Client: An arginine stands among small alanines on a helix of my target, an archaeal dihydroneopterin aldolase. What does that surface want from a 72-residue minibinder?

The target sequence: MTKDPTRAHFAGTDRDRAAFEAGIKLGSILHQFVGAPLTADTAGALERAIEAGTRVQPLVEAVRVRIDRGRLRTRGPYAYATVSEDLLDAEVTVRVGRARAVGVLRYVAELDYPLMYLKDITGGPAKD

The starting binder: GNFYFNLDALPEFTILYLFLSYKKLVERGYDVPFEIYEKFAKELQEAEENGEELTFEETYELYKKFVEKELQ

Co-folded model of the target and the binder:
Amino acid sequence: MTKDPTRAHFAGTDRDRAAFEAGIKLGSILHQFVGAPLTADTAGALERAIEAGTRVQPLVEAVRVRIDRGRLRTRGPYAYATVSEDLLDAEVTVRVGRARAVGVLRYVAELDYPLMYLKDITGGPAKD
Amino acid sequence: GNFYFNLDALPEFTILYLFLSYKKLVERGYDVPFEIYEKFAKELQEAEENGEELTFEETYELYKKFVEKELQ
């Protein structure tokens, strides 16, 4: 049985940690994939790759990633796009004990900004 | 056919490592034209068909050597 050796470092409740970890995962997705080359034809493969890499990280229960094909500009083999902050739409569910946090990375057109926020936080405290 | 630009033929972690390696090379100042990116993706497909399971570090080092060779 594998224990979590990092647990003692975290102040706060399981809900606090779930929220924090959801934010970390979203930031990692954004940081790691901005600048990656793609076309409309390869975007699906990249979506699945990001999901697979995120799903195996600690505490991740679920992940969904979508790349906005409608904002790509590609013109055959010599013209490709790169991932920009406004193309990524991600949702990550993190579980810590009974607590669940759903974090979202989403471009919000009204703000012209790739917002990261908690969509939902439920459950816990696991120890109360 | 022989080579598919569509990456769906590669395992998900291979696709992940390809993209992460590309970004690392570009951040370090390599010029990686899309043609080289495409050729290296085929190289990774062949490695996967031969049963090789590469780590990120191994993928990065192979990609770096490939780019250096193609740019000589």

Consultant: Every structure and binding effect here is a computed prediction, and none is a measurement. The starting design has no reliably predicted position on the target.

Client: Which better describes the Q45E variant, a stronger predicted binder than the start or a weaker one?

Consultant: A weaker one, as modelled. The substitution adds a negative charge to the binder's second helix. Neither version docks convincingly, so contacts cannot explain the decline, and the starting design remains the current lead.

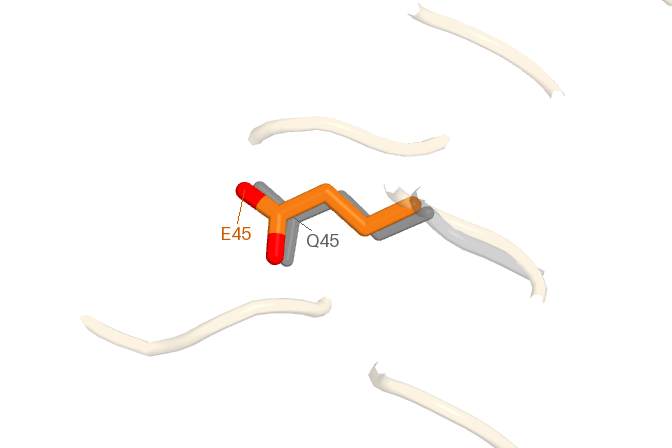
Q45E, with the old binder overlaid on the new pose, shows the old side chain in gray and the new in orange, while target residues, blue in close-ups, are too distant to appear. These views use one predicted model apiece and draw its polar contacts as dashes; the discussion ignores those that don't recur across predictions.

Client: Is K23R likely to strengthen binding?

Consultant: No, it is predicted to weaken it. Arginine keeps the positive charge at this first-helix position but ends in a broader group. The pose remains uncertain, leaving the cause open. Lys23 stays.

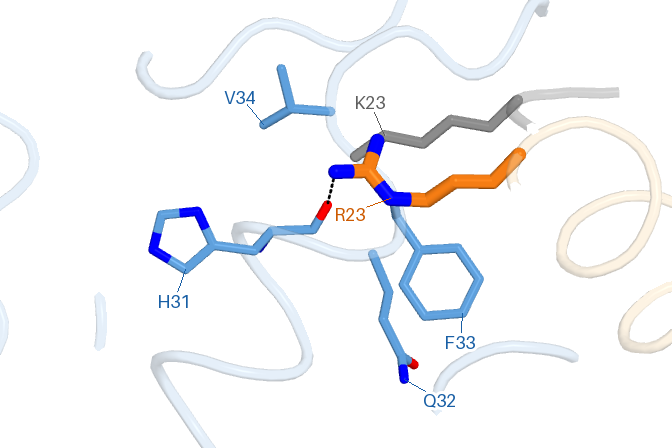
K23R is shown with target His31, Gln32, Phe33 and Val34.

Client: Would the design be expected to bind better or worse after Y37F?

Consultant: Better, and this variant becomes the current lead. A credible pose now emerges, with Phe37 on the binder's second helix resting against target Pro37. Dropping the hydroxyl may suit that nonpolar ring, though there is no dependable tyrosine pose for comparison.

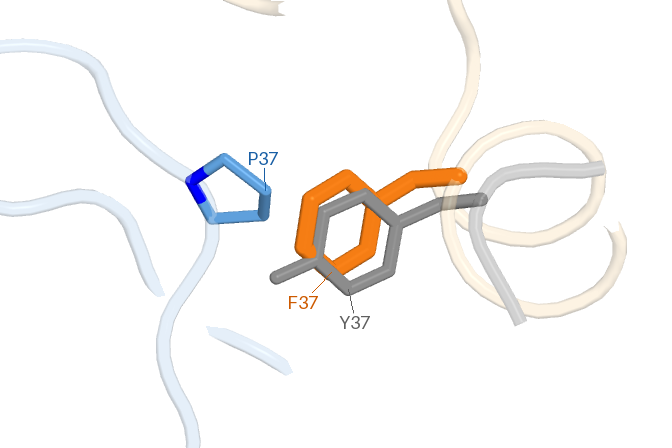
Y37F is shown beside target Pro37.

Client: Does I15V raise, lower or preserve predicted binding?

Consultant: It raises it greatly, and Val15 is carried forward. Both side chains reach from the first helix to target Ala45 and Ala49. Since the partners are unchanged, I infer a matter of fit: valine is one carbon smaller and may let the helices sit together more comfortably.

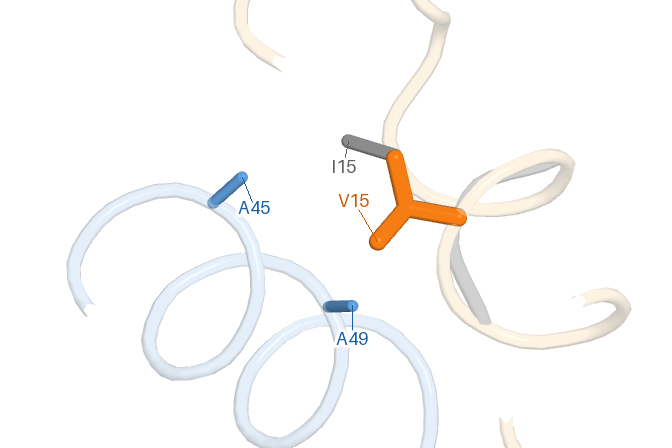
I15V is shown with target Ala45 and Ala49.

Client: Would F34M count as an affinity-maturing substitution?

Consultant: No, computed affinity stays about flat, so Phe34 remains. From the second helix, its ring touches target Pro37, Thr39, Tyr78 and Tyr80. Methionine retains only Pro37 and Tyr80, but its flexible, nonpolar chain seems adequate in this design.

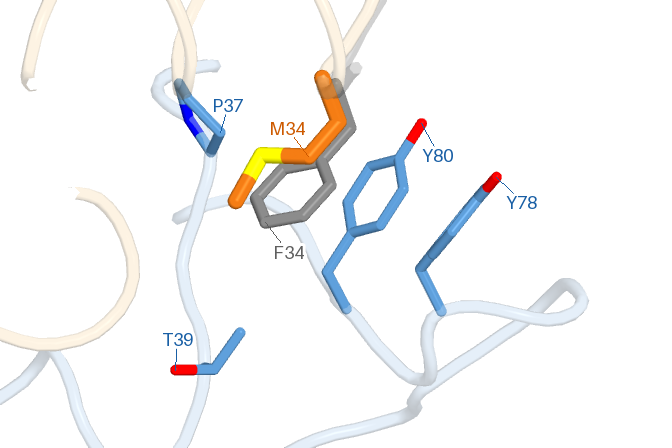
F34M is shown with target Pro37, Thr39, Tyr78 and Tyr80.

Client: If the E12P variant were made, would it lose grip on the target?

Consultant: No, its modelled grip stays much the same. Binder Glu12 lies against target Arg48 and Ala52, while proline only grazes those residues and Ala49. Proline is often tolerated near the start of a helix, which may apply here in the first helix. The current lead keeps Glu12.

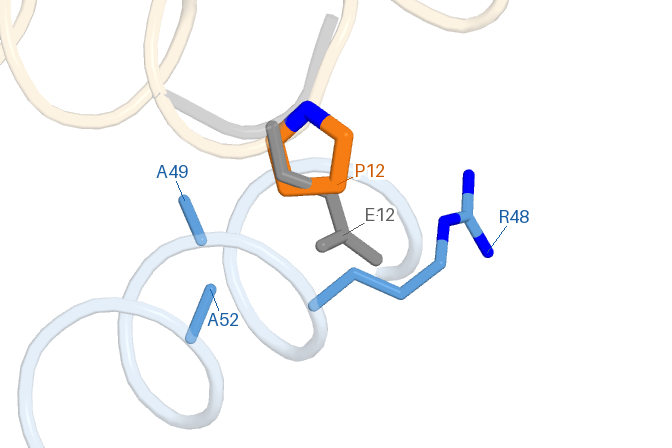
E12P is shown with target Arg48, Ala49 and Ala52.

Client: Is the Y4F variant a stronger binder than the current lead, or a weaker one?

Consultant: Neither; it is predicted to bind about equally, and is not adopted. In the binder's opening loop, Tyr4 contacts target Asp41, whereas phenylalanine contacts Thr42. The hydroxyl appears to matter little.

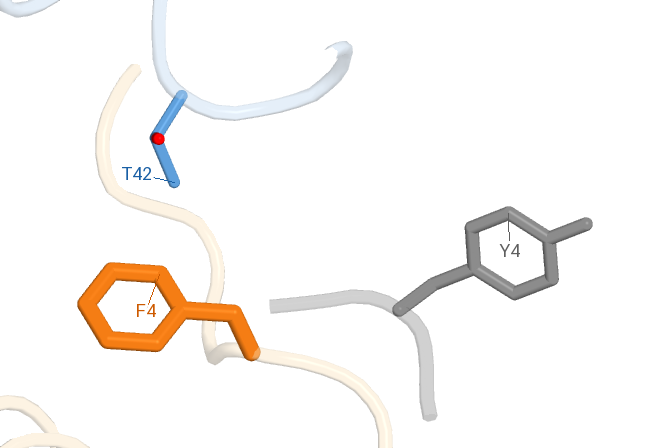
Y4F is shown near target Thr42, with the old binder overlaid on the new pose.

Client: Is L16I likely to strengthen binding?

Consultant: No, predicted binding weakens sharply. Leu16 on the first helix nestles against target Phe33 and Ala49, and with isoleucine the binder no longer has a trustworthy placement. These side chains are equal in size, so shape is the probable cause: isoleucine branches nearer the backbone. Leu16 stays.

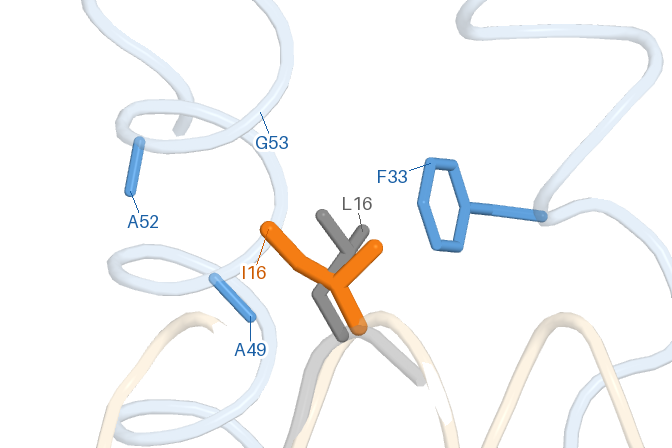
L16I is shown with target Phe33, Ala49, Ala52 and Gly53.

Client: Would binding be better or worse after E12D?

Consultant: Better, by prediction, so Asp12 joins Phe37 and Val15 in the current lead. Aspartate keeps glutamate's contacts with target Arg48 and Ala52 and adds a salt bridge to Arg48. The charge is unchanged, suggesting that the shorter chain positions it better against the arginine.

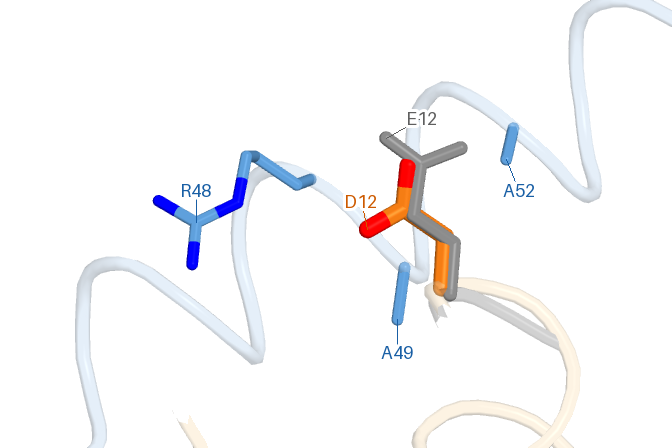
E12D is shown with target Arg48, Ala49 and Ala52.

Client: Tell me whether L7N raises, lowers or preserves binding.

Consultant: It lowers computed binding steeply and is set aside. Leu7 in the binder's loop covers target Thr42 and Ala45, while asparagine finds no lasting partner. Binder Phe34 also loses target Thr39. The nonpolar leucine may therefore anchor the loop and help seat the rest of the binder.

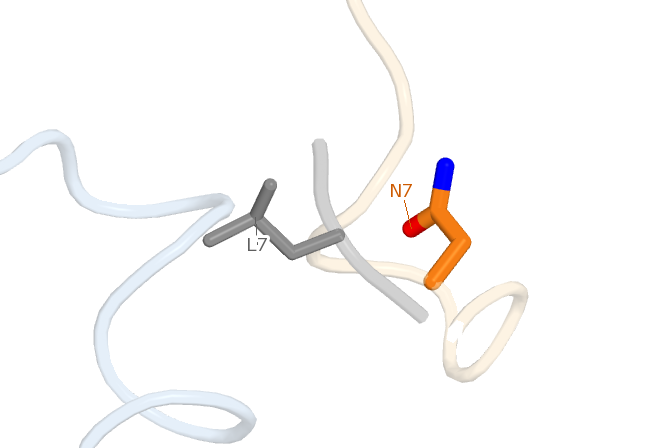
L7N is shown with the old binder overlaid on the new pose and no target residue near enough to draw.

Client: With Asp12 now present, would F34M mature affinity?

Consultant: No, it erodes predicted affinity, and Phe34 stays. Methionine again keeps target Pro37 and Tyr80 while giving up Thr39 and Tyr78. Binder Phe19 gains contact with Pro37, apparently without compensating. The contacts don't explain why the same losses cost more now, but a substitution that is neutral in one design need not be neutral in another.

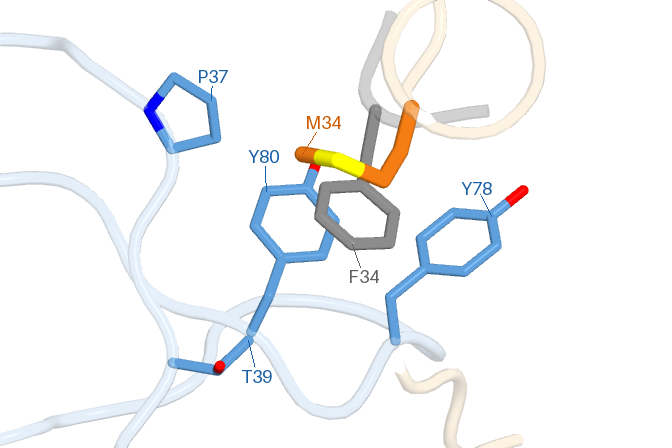
F34M is shown among target Pro37, Thr39, Tyr78 and Tyr80.

Client: Would the Y22V variant lose grip on the target?

Consultant: Yes, its modelled grip loosens greatly. Tyr22 on the first helix spans target Ala36 and Pro37, while valine reaches only Pro37. A short, branched side chain probably cannot cover this strand as the ring does. The current lead is unchanged.

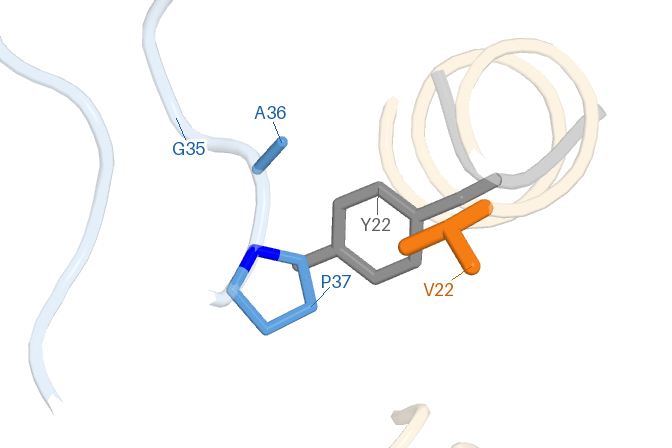
Y22V is shown with target Gly35, Ala36 and Pro37.

Client: Which describes the V15I variant, stronger or weaker than the current lead?

Consultant: Far weaker, as predicted, so Val15 stays. Restoring isoleucine leaves target Ala45 and Ala49 as the partners, so the contacts alone don't account for it. Still, the comparison favors valine in both directions, which supports the idea of limited room.

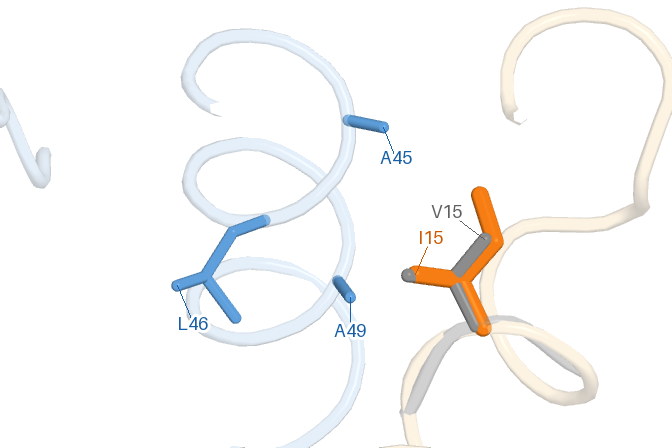
V15I is shown with target Ala45, Leu46 and Ala49.

Client: Is F5D likely to improve binding?

Consultant: No, it is expected to weaken it, and Phe5 is retained. That loop residue leans on target Thr42, whereas aspartate makes no persistent contact. Binder Leu7 also loses target Ala45, and binder Phe34 loses target Thr39. Exchanging a ring for a charge seems to disturb packing beyond the loop itself.

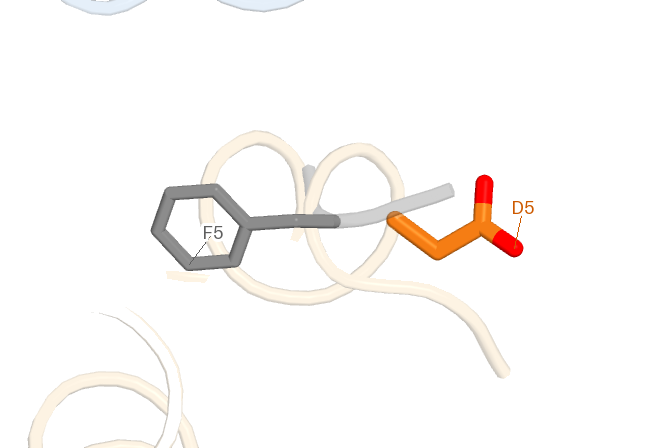
F5D is shown with the old binder overlaid on the new pose and no target residue within drawing range.

Client: Would the binder do better or worse after V15N?

Consultant: Much worse, in the prediction. Valine's packing against target Ala45 and Ala49 gives way to an uncertain pose, so valine is kept. Asparagine is similar in size but polar. Together with isoleucine, it suggests that this position needs a side chain both compact and hydrophobic.

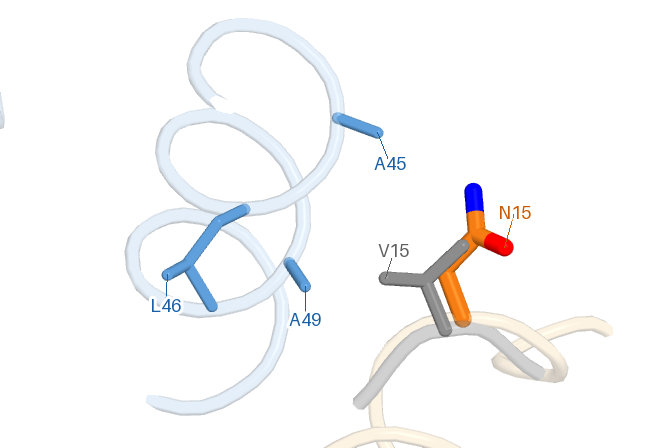
V15N is shown with target Ala45, Leu46 and Ala49.

Client: Does Y22Q raise, lower or preserve binding?

Consultant: It lowers predicted binding, so Tyr22 remains. Like valine, glutamine keeps target Pro37 and loses Ala36, though the penalty is smaller. Binder Phe19 picks up a contact with Pro37, which might soften the loss, as might glutamine's greater ease in a helix.

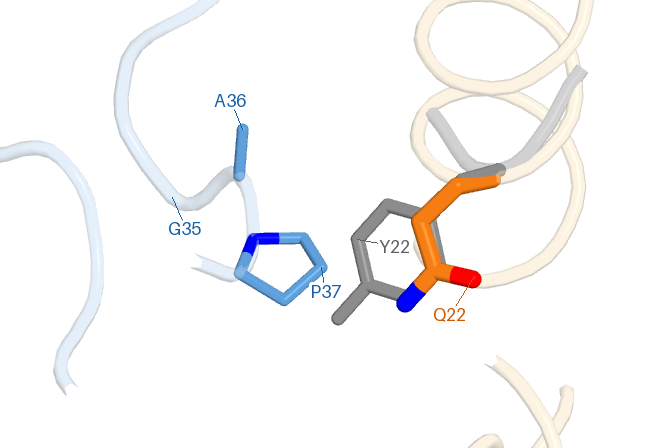
Y22Q is shown with target Gly35, Ala36 and Pro37.

Client: Would D12L be considered affinity-maturing?

Consultant: No, it severely erodes computed affinity, and Asp12 stays. Leucine still touches target Arg48 and Ala52 but cannot form the salt bridge, and binder Phe34 loses target Thr39. The missing bridge probably contributes, as glutamate and proline also lack it. Nonpolar bulk beside the arginine may add to the cost.

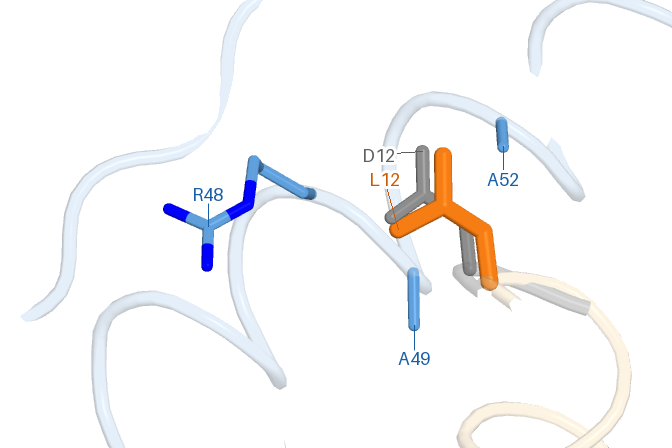
D12L is shown with target Arg48, Ala49 and Ala52.

Client: Which design is best overall?

Consultant: The E12D/I15V/Y37F variant, which has a confidently modelled interface and is predicted to bind far better than the start.

Its sequence: GNFYFNLDALPDFTVLYLFLSYKKLVERGYDVPFEIFEKFAKELQEAEENGEELTFEETYELYKKFVEKELQ

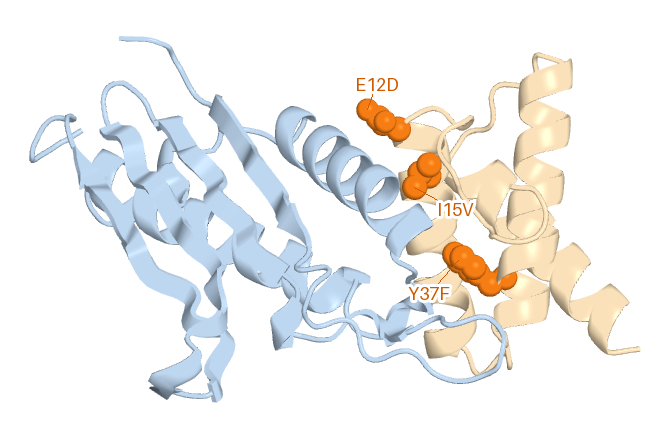
The whole final complex shows the target in pale blue and the binder in pale orange, with the E12D/I15V/Y37F side chains as orange spheres.

Client: So what does this target want from a binder?

Consultant: The predictions favor a closely fitted hydrophobic face with well-placed negative charge. On the binder's first helix, that means compact Val15 against target Ala45 and Ala49, Leu16 against Phe33 and Ala49, and aromatic Tyr22 across Ala36 and Pro37. Short, acidic Asp12 pairs with target Arg48. On the second helix, Phe34 and Phe37 meet target Pro37, while the loop's nonpolar Phe5 and Leu7 cover target Thr42.

Other modelled contacts are less tested. Binder Asp8 also forms a salt bridge with target Arg48, binder Phe13, Phe19 and Leu20 extend the hydrophobic face, and binder Lys23 hydrogen-bonds to the backbone of target His31 and Val34.

In the binder, the predictions argue against polar replacements at positions 5, 7 and 15, isoleucine at 15 or 16, leucine at 12, and giving up the rings at 22 and 34. They favor getting size and shape closely matched, down to a single carbon or hydroxyl.